How does a small protein grip a surface that is greasy, acidic and basic all at once? The target is a LysR family transcriptional regulator from Klebsiella pneumoniae, one of a large family of bacterial proteins that bind DNA to control genes. The patch in question sets oily side chains beside two acids on one helix, with a strand and a basic residue close by. A binder has to bury the oil, answer the acids with positive charge or hydrogen bonds, and keep its own charges away from their like.

Target sequence: MQMNLFENIKIFIEIVDAGSFAQAAENLQIHRPAVTKALQQLEQESGVRLLQRTTRRLYLTPEGEEFLSSQQTVALPGRRTAGVVRAGPADPRSAAR

The binder is a nanobody, numbered sequentially along the chain shown, and its three variable loops are CDR1, CDR2 and CDR3.

Starting binder: QVQLVESGGGSVQAGGSLRLSCAASGKTLSKLSFGWFRQAPGKEREGVAALGRGTGRTYYADSVKGRFTVSLDNAKNTVYLQMNSLKPEDTALYYCAAFRYIPNLESLADNPDYWGQGTQVTVSA

Co-folded model of the target and the binder:
Amino acid sequence: MQMNLFENIKIFIEIVDAGSFAQAAENLQIHRPAVTKALQQLEQESGVRLLQRTTRRLYLTPEGEEFLSSQQTVALPGRRTAGVVRAGPADPRSAAR
Amino acid sequence: QVQLVESGGGSVQAGGSLRLSCAASGKTLSKLSFGWFRQAPGKEREGVAALGRGTGRTYYADSVKGRFTVSLDNAKNTVYLQMNSLKPEDTALYYCAAFRYIPNLESLADNPDYWGQGTQVTVSA
């Protein structure tokens, strides 16, 4: 099956929702290695790390925060849980946040 | 440097409703995940509800599913807990909590980075 950017972004967003790779895989009904591969491909193509893990906690990197915010503006226009940022050039009169 | 201030607690008869609010203030609020915890007398603090940062996935303790709804108003930086069909067993001190990391929504046993002062909810039979 042809991998595509939108599927990799969907998987990334599910990792952020679930807080673990294993739970994201279960929620999406795919194998754990596919979750890992999707993130790796997304990071390789963007040239940045989106997630970082320490001890027992999972964090968004600064780049991951920006990436998530841009996707939430496009992907979830009706309801947002955190970070309200519009993608692309800022409106001269406002950045929503 | 984040402050969480709960409000909306009080006394209500069983079957009633209350809406708790948690006003968040401080820096980098957009980078926080939020949840609600409660502690009943003589019991350990337990997770009640939480919001994910992705698609807005919500998580609820089994004891409150179908009765409680958590939501976030980004414009007001305010987290709500709508509590319907309240039972005497829901009597507790309710805390708003925030995480600077990505919490595992299946486990509300994670340790939040910020806590509010708590607001009392008392449900009489």
């Amino acid at each position: 099956m042809q991998m595509n950017l939108f599927e990799n972004i969907k998987i990334f967003i599910e990792i952020v929702d679930a807080g673990s790779f294993a739970q994201a895989a279960e929620n999406l009904q795919i194998h754990r290695p596919a979750v890992t591969k999707a993130l790796q491909q997304l990071e390789q193509e963007s040239g940045v790390r989106l997630l970082q893990r320490t001890t027992r906690r999972l964090y968004l990197t600064p780049e991951g925060e920006e990436f998530l915010s841009s996707q939430q503006t496009v992907a979830l226009p009706g309801r947002r849980t955190a970070g309200v940022v519009r993608a692309g050039p800022a409106d001269p009169r406002s950045a929503a946040r | 440097q984040v402050q969480l201030v709960e409000s909306g607690g009080g006394s209500v008869q069983a079957g009633g409703s209350l809406r708790l609010s948690c006003a968040a203030s401080g820096k980098t609020l957009s980078k926080l995940s939020f949840g609600w915890f409660r502690q009943a007398p003589g019991k350990e603090r337990e997770g009640v509800a939480a919001l994910g940062r992705g698609t807005g996935r919500t998580y609820y303790a089994d004891s409150v599913k179908g009765r409680f709804t958590v939501s976030l108003d980004n414009a007001k930086n305010t987290v709500y807990l709508q509590m319907n069909s309240l039972k005497p067993e829901d009597t507790a001190l309710y805390y708003c909590a925030a995480f600077r990391y990505i919490p595992n929504l299946e486990s509300l046993a994670d340790n939040p980075d910020y806590w509010g002062q708590g607001t009392q909810v008392t449900v009489s039979a």

How does this starting design, the first reference, hold on? In CDR2, the binder's Arg57 forms a salt bridge with the target's Glu14, the binder's Arg53 forms one with the target's Glu65, and Gly54 and Thr55 hydrogen-bond to the target's Asp17. In CDR3, Ile102 lies against the target's Val16, Leu58, Tyr59 and Leu60, while Tyr101 stacks against the target's Arg57 and Tyr59. Nothing here is measured: the structures are computed, and so is every effect on binding, judged from how a structure prediction model rates the interface.

## Candidate 1: G52S, Y101T, I102L

What if CDR2 takes the mutation G52S while the neighbouring CDR3 residues change by Y101T and I102L?

Prediction: Computed binding goes down sharply, and the reference stays. In the reference, Gly52 only grazes the target's Asp17, but Tyr101 and Ile102 cover much of the target's strand. The model finds no trustworthy placement for the new side chains. Thr101 has no aromatic ring to lay on the target's Arg57 and Tyr59, which probably contributes, though three mutations arrive together.

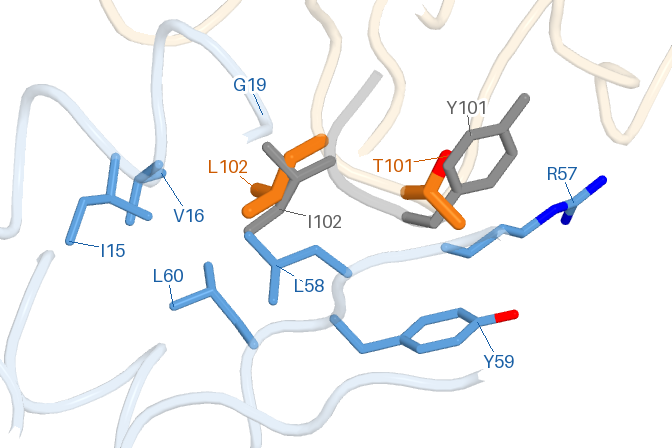
Close-up of Y101T and I102L, with old side chains gray, new ones orange and the target's residues blue, including Val16, Arg57, Leu58 and Tyr59. Throughout, dashed lines are the polar contacts of just the one model drawn; the description keeps to bonds found in a majority of the models.

## Candidate 2: Y101W

Does a larger aromatic ring serve at CDR3 position 101, where Tyr101 meets the target's Arg57 and Tyr59?

Prediction: Predicted affinity decreases by a large margin, so the reference is unchanged. Only one mutation is made, so the loss belongs to it. Trp101 is still aromatic, yet its pose can't be resolved with confidence. Its extra bulk may be more than this spot accepts.

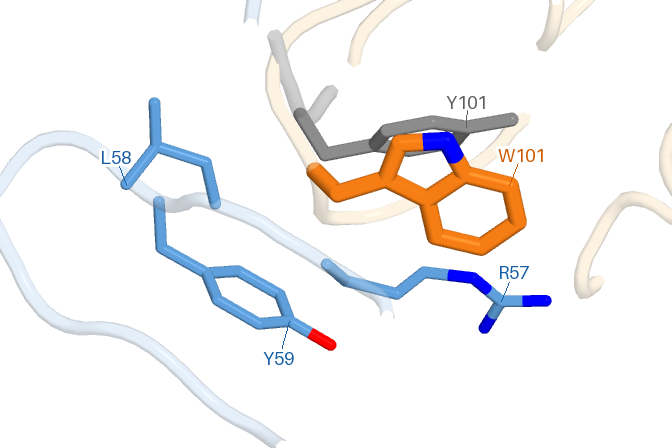
Close-up of Y101W, with the target's Arg57, Leu58 and Tyr59.

## Candidate 3: G54D, R57Y, N104Q

What follows when CDR2 takes G54D and R57Y, and CDR3 takes N104Q?

Prediction: Down goes computed binding, and by a lot; the reference holds its place. Before the change, Gly54 hydrogen-bonds through its backbone to the target's Asp17 and Gln72, Arg57 pairs with the target's Glu14, and Asn104 makes only light contact. Afterwards none of the three has a reliable position. A likely problem is charge: Asp54 brings a negative group towards an acid, while Tyr57 gives up a positive one. The mutations aren't separated here.

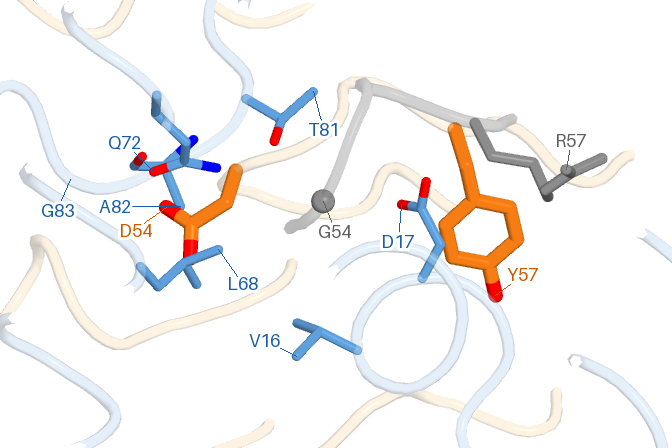
Close-up of G54D and R57Y laid onto the earlier design's pose, with the target's Val16, Asp17, Leu68 and Gln72.

## Candidate 4: L51F, R57K, P103L

Can CDR2 accept L51F and the charge-keeping R57K, with P103L in CDR3?

Prediction: Predicted affinity decreases, and the reference remains. Lys57 keeps the salt bridge to the target's Glu14 and also rests against its Asp17. Leu103 gains a backbone hydrogen bond with the target's Gly19, where Pro103 made only slight contact. The binder's Lys31 now forms a salt bridge with the target's Glu65. Residue 51 has no steady target contact before or after. The binder shifts in its pose, but these contacts don't explain the loss.

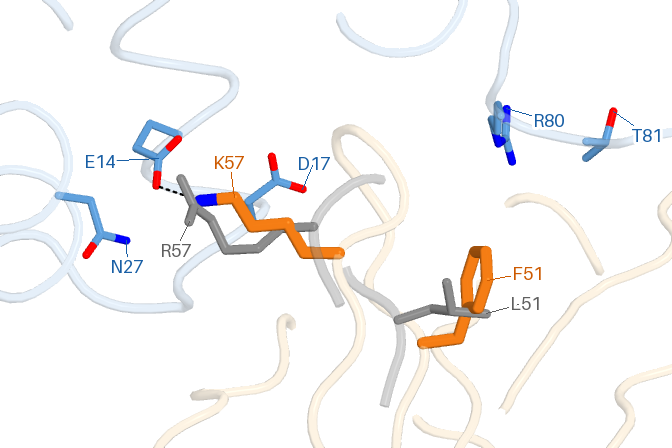
Close-up of R57K and L51F, with the target's Glu14, Asp17 and Asn27.

## Candidate 5: G54V, T55G, Y101R

How does the interface respond to G54V and T55G in CDR2 together with Y101R in CDR3?

Prediction: The reference stays, because computed binding goes down. In it, Gly54 and Thr55 both hydrogen-bond to the target's Asp17, Thr55 with its side chain as well as its backbone. The replacements have no dependable pose. Gly55 has no side chain with which to make that second bond, a plausible part of the loss, but the other two mutations may matter as much.

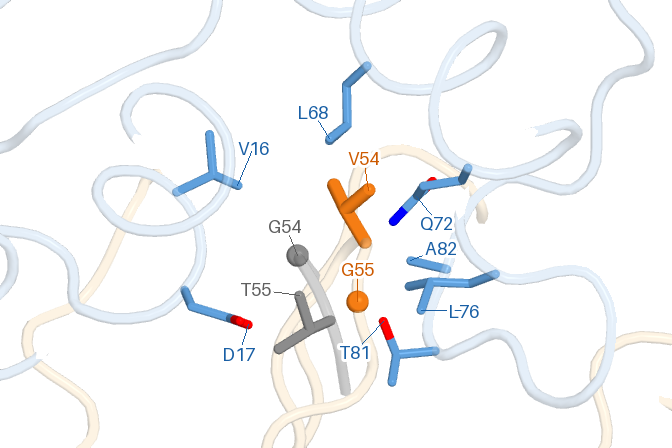
Close-up of G54V and T55G laid onto the earlier design's pose, with the target's Val16, Asp17, Leu68 and Gln72.

## Candidate 6: R57A, Y101T

What if two contact residues shrink, through R57A in CDR2 and Y101T in CDR3?

Prediction: Predicted affinity decreases, leaving the reference as it was. The old Arg57 pairs with the target's Glu14, and the old Tyr101 packs against the target's Arg57 and Tyr59. The model can't place either replacement convincingly. Ala57 has no charge to offer the acid, which probably costs something, but the share due to each mutation is unknown.

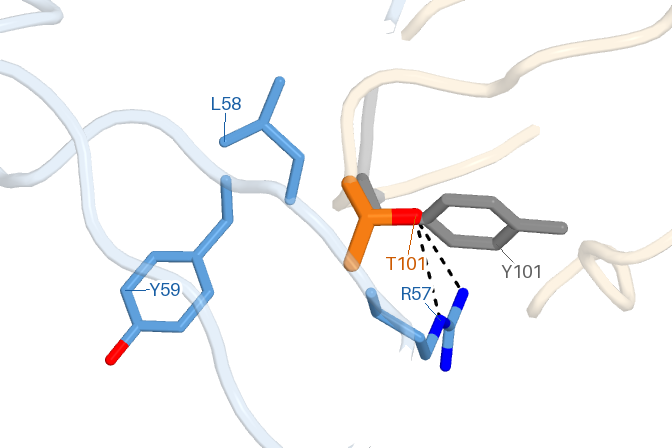
Close-up of Y101T, with the target's Arg57, Leu58 and Tyr59.

## Candidate 7: S30W

Can a large aromatic residue at CDR1 position 30, where Ser30 has no steady target contact, find something to hold?

Prediction: Computed binding stays about level, and the reference is kept. Trp30 does reach the target, lying against its Glu65 and Arg97 as the pose shifts. Both partners are charged, so they may give an oily ring little to gain.

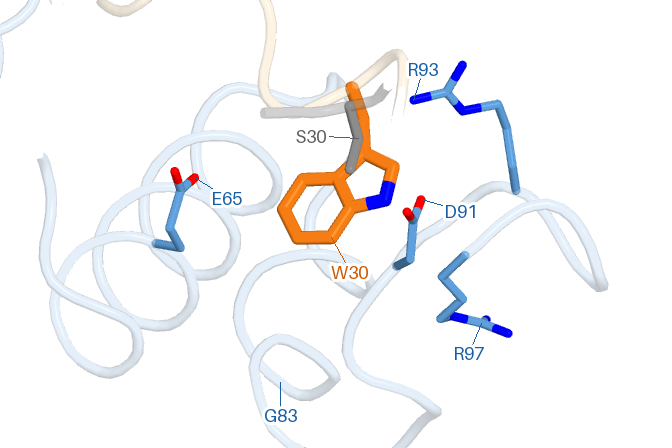
Close-up of S30W, with the target's Glu65, Arg93 and Arg97 among the residues drawn.

## Candidate 8: Y101R, N104D

What do two charged residues do in CDR3, with Y101R and N104D?

Prediction: A steep fall in computed binding leaves the reference in place. Tyr101 had stacked on the target's Arg57 and Tyr59, while Asn104 lightly touched the target's Ala18, Gly19 and Ser20. No confident arrangement emerges for the new pair. In this pose Arg101 would face another arginine, so repulsion is a reasonable suspicion, but N104D could also be to blame.

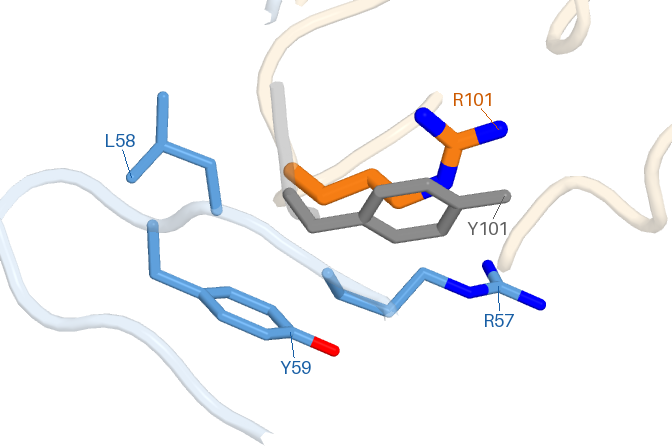
Close-up of Y101R, with the target's Arg57, Leu58 and Tyr59.

## Candidate 9: P103R

How does CDR3 position 103, where Pro103 lightly touches the target's Ala18 and Gly19, take to a long, charged side chain?

Prediction: Predicted affinity decreases greatly, and the reference doesn't change. The loss is due to this mutation alone. Arg103 has no well-defined pose, and the slight contacts of Pro103 don't show why the change costs so much.

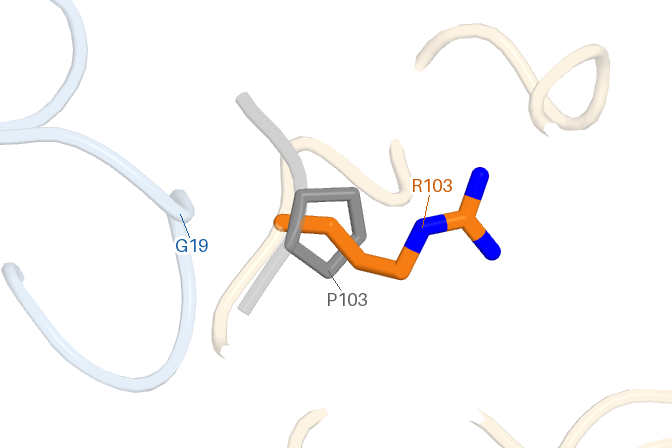
Close-up of P103R, with the target's Gly19.

## Candidate 10: G54R, E106A

What happens when CDR2 gains a long basic side chain by G54R, and CDR3 loses an acidic one by E106A?

Prediction: Computed binding goes up, and this candidate becomes the new reference. Arg54 keeps a backbone hydrogen bond to the target's Asp17 and packs on its Ile13, Asp17 and Leu68. Ala106 settles against the target's Gln23, which Glu106 only brushed. The pose shifts: Lys31 gains a salt bridge with the target's Glu65, Thr55 packs on the target's Glu14 and Asp17, and Arg53 loses its bonds to Glu65 and Gln72. Positive charge near Asp17 probably helps, though the two mutations share the result.

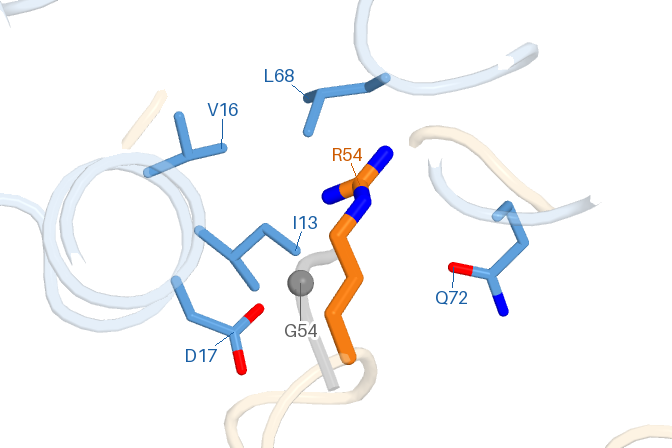
Close-up of G54R, with the target's Ile13, Val16, Asp17, Leu68 and Gln72.

## Candidate 11: R53G, R54L, Y101R

Starting from that design, what do R53G and R54L in CDR2 do alongside Y101R in CDR3?

Prediction: Predicted affinity increases again, and the reference moves to this design. Arg53 had scarcely met the target's Asp17; Gly53 hydrogen-bonds to it through its backbone. Leu54 keeps the contacts of Arg54 and adds the target's Val16, an oily match for an oily side chain that may explain some of the gain. Arg101 has no steady contact in this model. Ile102 gains the target's Gly19 but loses its backbone bond to Leu58. No single mutation can claim the improvement.

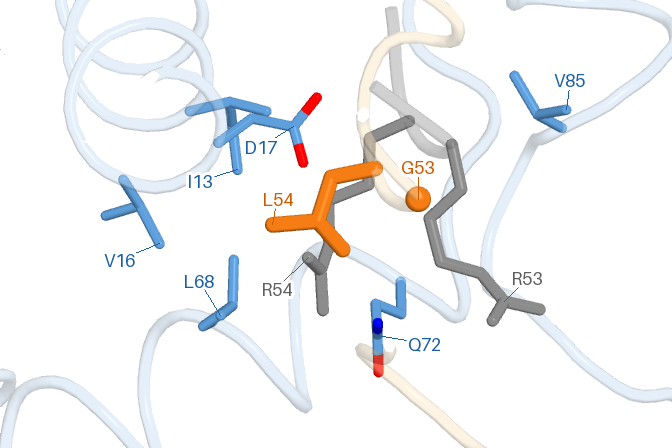
Close-up of R54L and R53G, the old binder laid onto the new pose, with the target's Ile13, Val16, Asp17 and Leu68.

## Candidate 12: G53K, Y59W

Can CDR2 take a basic residue through G53K and a bigger ring through Y59W?

Prediction: Computed binding goes down heavily, so the reference stands. There, Gly53 hydrogen-bonds to the target's Asp17, while the binder's Tyr59 packs on the target's Gln23 and hydrogen-bonds to its Asn27. The model settles on no clear pose for either new residue. Trp59 may be too bulky for its place, but G53K is not ruled out as the cause.

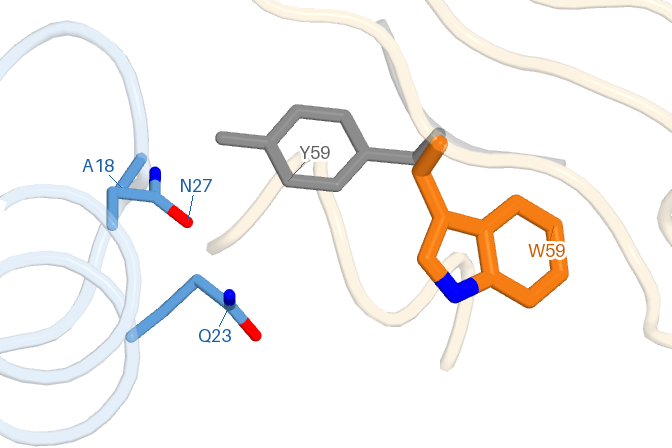
Close-up of Y59W, with the target's Ala18, Gln23 and Asn27.

## Candidate 13: L29E, S33D, I102P

What do two new acids in CDR1, from L29E and S33D, do in company with I102P in CDR3?

Prediction: Predicted affinity decreases strongly; the reference is retained. Asp33 sits near the target's Asp17, and two negative charges should repel. Pro102 touches only the target's Val16, whereas Ile102 also covered Gly19, Leu58, Tyr59 and Leu60. Residue 29 has no steady contact either way. The pose shifts, and the damage can't be divided among the three.

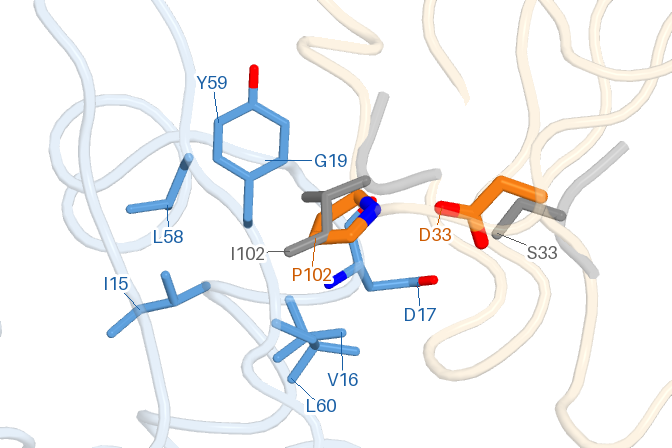
Close-up of I102P and S33D, with the target's Val16, Asp17, Leu58 and Tyr59.

## Candidate 14: P103R

What does P103R do in CDR3 now that the surrounding loops have changed?

Prediction: Computed binding goes up, and the design with Arg103 becomes the reference. The same mutation was very costly in the starting design, so its value depends on its surroundings. Pro103 had touched the target's Asp17, Ala18 and Gly19 lightly; Arg103 ends up near the target's Arg57, a like charge that should be unfavorable. The pose shifts, but the listed contacts don't account for the gain.

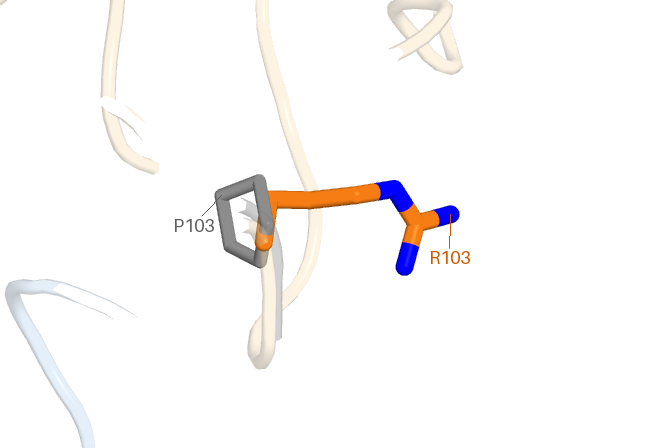
Close-up of P103R, with no target residue close enough to be drawn.

## Candidate 15: S30F, G53L, R103Y

Would more oily and aromatic surface help, with S30F in CDR1, G53L in CDR2 and R103Y in CDR3?

Prediction: Predicted affinity decreases by a wide margin, and the reference survives. Ser30 had a backbone hydrogen bond to the target's Gln72, and Phe30 has no steady contact. Leu53 preserves the backbone bond to the target's Asp17. Tyr103 lightly touches Asp17, Ala18 and Gly19, while the binder's Arg101 now lies near the target's Arg57. That closeness of like charges may hurt, but the mutations can't be told apart.

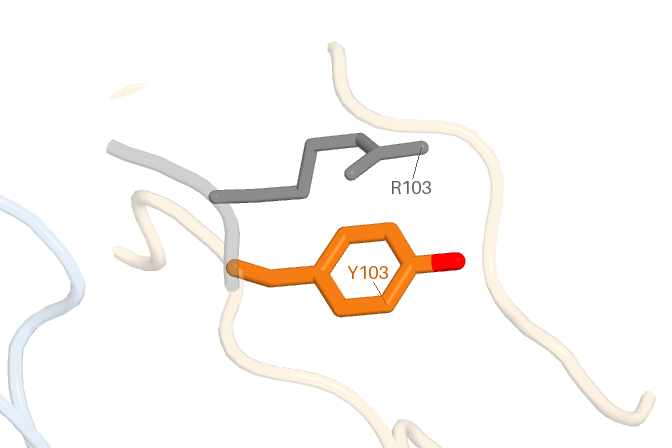
Close-up of R103Y, with no target residue close enough to be drawn.

## Candidate 16: G53S, Y59D

How does CDR2 fare with a small polar residue by G53S and an acid by Y59D?

Prediction: Computed binding goes down by a large step, and the reference is untouched. Gly53 gives up a well-defined bond to the target's Asp17, and the binder's Tyr59 its hold on Gln23 and Asn27, for positions the model can't pin down. Asp59 has no aromatic ring to pack on Gln23, a probable weakness, although G53S comes with it.

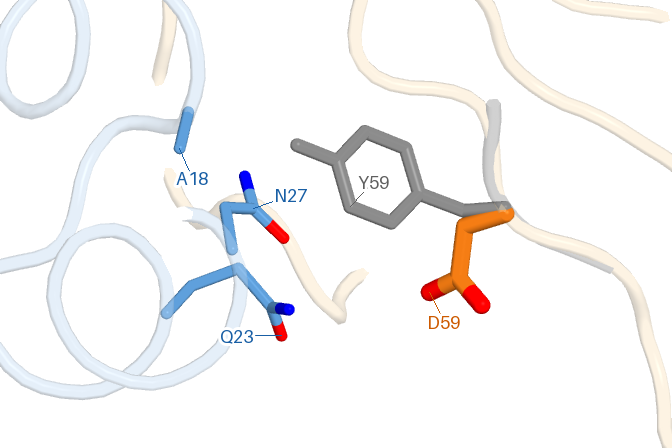
Close-up of Y59D laid onto the earlier design's pose, with the target's Ala18, Gln23 and Asn27.

## Candidate 17: G52A, R57S, R101V

What if CDR2 takes G52A and R57S while CDR3 takes R101V?

Prediction: Predicted affinity decreases severely, and the reference carries on. In it, the binder's Arg57 pairs with the target's Glu14 and holds Asn27, while Arg101 pairs with Asp17 and packs on Val16. No convincing pose remains for the replacements. Removing two positive charges that face two acids is a likely cause, with G52A an unresolved extra.

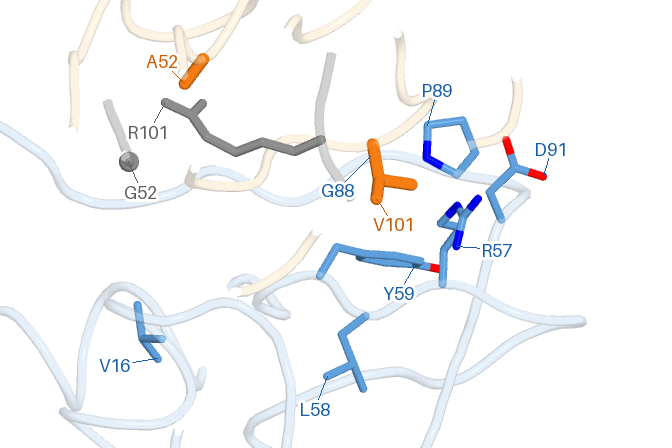
Close-up of R101V and G52A, with the target's Val16, Arg57, Leu58 and Tyr59 among the residues drawn.

## Candidate 18: R101G

How much rests on the side chain of Arg101 in CDR3, if R101G is the only mutation?

Prediction: A great deal, it seems: computed binding goes down sharply, and the reference stays. Arg101 forms a salt bridge with the target's Asp17 and packs on Val16. Gly101 has no side chain to do either, and its pose is uncertain. That missing charge and bulk is the simplest explanation.

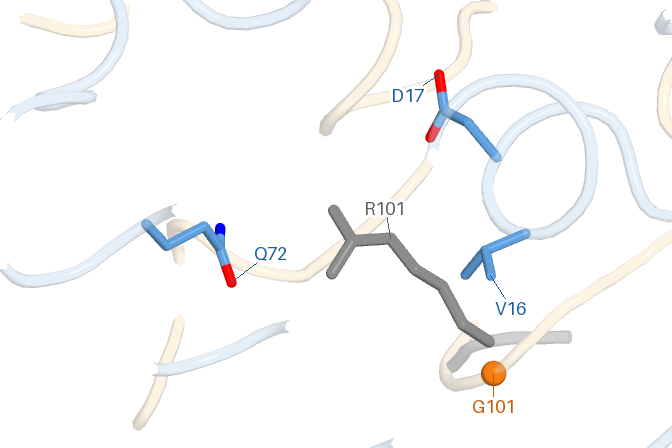
Close-up of R101G laid onto the earlier design's pose, with the target's Val16, Asp17 and Gln72.

## Which design comes out best?

The best is the reference reached with P103R in its second setting. It differs from the start by R53G, G54L, Y101R, P103R and E106A, and its computed binding is far better than the starting design's.

Final binder: QVQLVESGGGSVQAGGSLRLSCAASGKTLSKLSFGWFRQAPGKEREGVAALGGLTGRTYYADSVKGRFTVSLDNAKNTVYLQMNSLKPEDTALYYCAAFRRIRNLASLADNPDYWGQGTQVTVSA

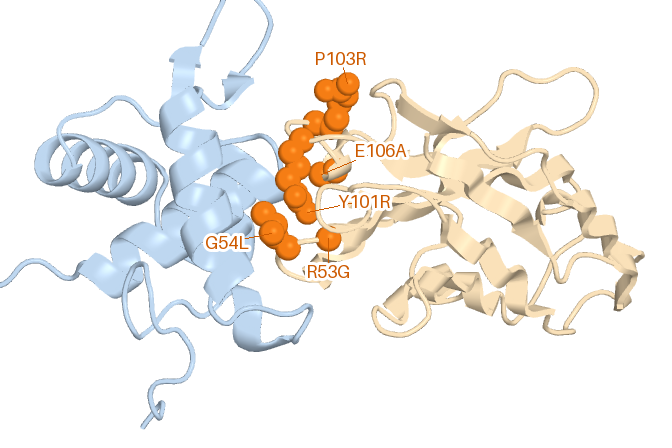
The whole final complex, target pale blue and binder pale orange, with the side chains that differ from the start as orange spheres.

## What does this target want from a binder?

The predictions favor positive charge against the acidic helix. The clearest case is Arg101 facing the target's Asp17, since R101G alone is very costly in the final setting. The binder's Arg57 does the same for Glu14; its replacements all appear in losing combinations, including a lysine that keeps the salt bridge, so its own weight is unproven.

They also favor oil on oil: Leu54 over Ile13, Val16 and Leu68, and Ile102 along Val16, Leu58, Tyr59 and Leu60. Close polar contacts complete the grip, with Gly53 and Thr55 bonding to Asp17 and the binder's Tyr59 holding Gln23 and Asn27. Changes at these positions mostly fail in company, so they are sensible residues to keep rather than proven essentials.

What is best avoided? New acids near Asp17 are a poor bet, as the combinations with Asp54 and Asp33 suggest. So is bulk for its own sake: Trp101 loses heavily in the starting design, and Trp30 gains nothing. Position 103 adds a caution, because the same arginine hurts in one setting and helps in another. A mutation is worth testing again once its neighbours change.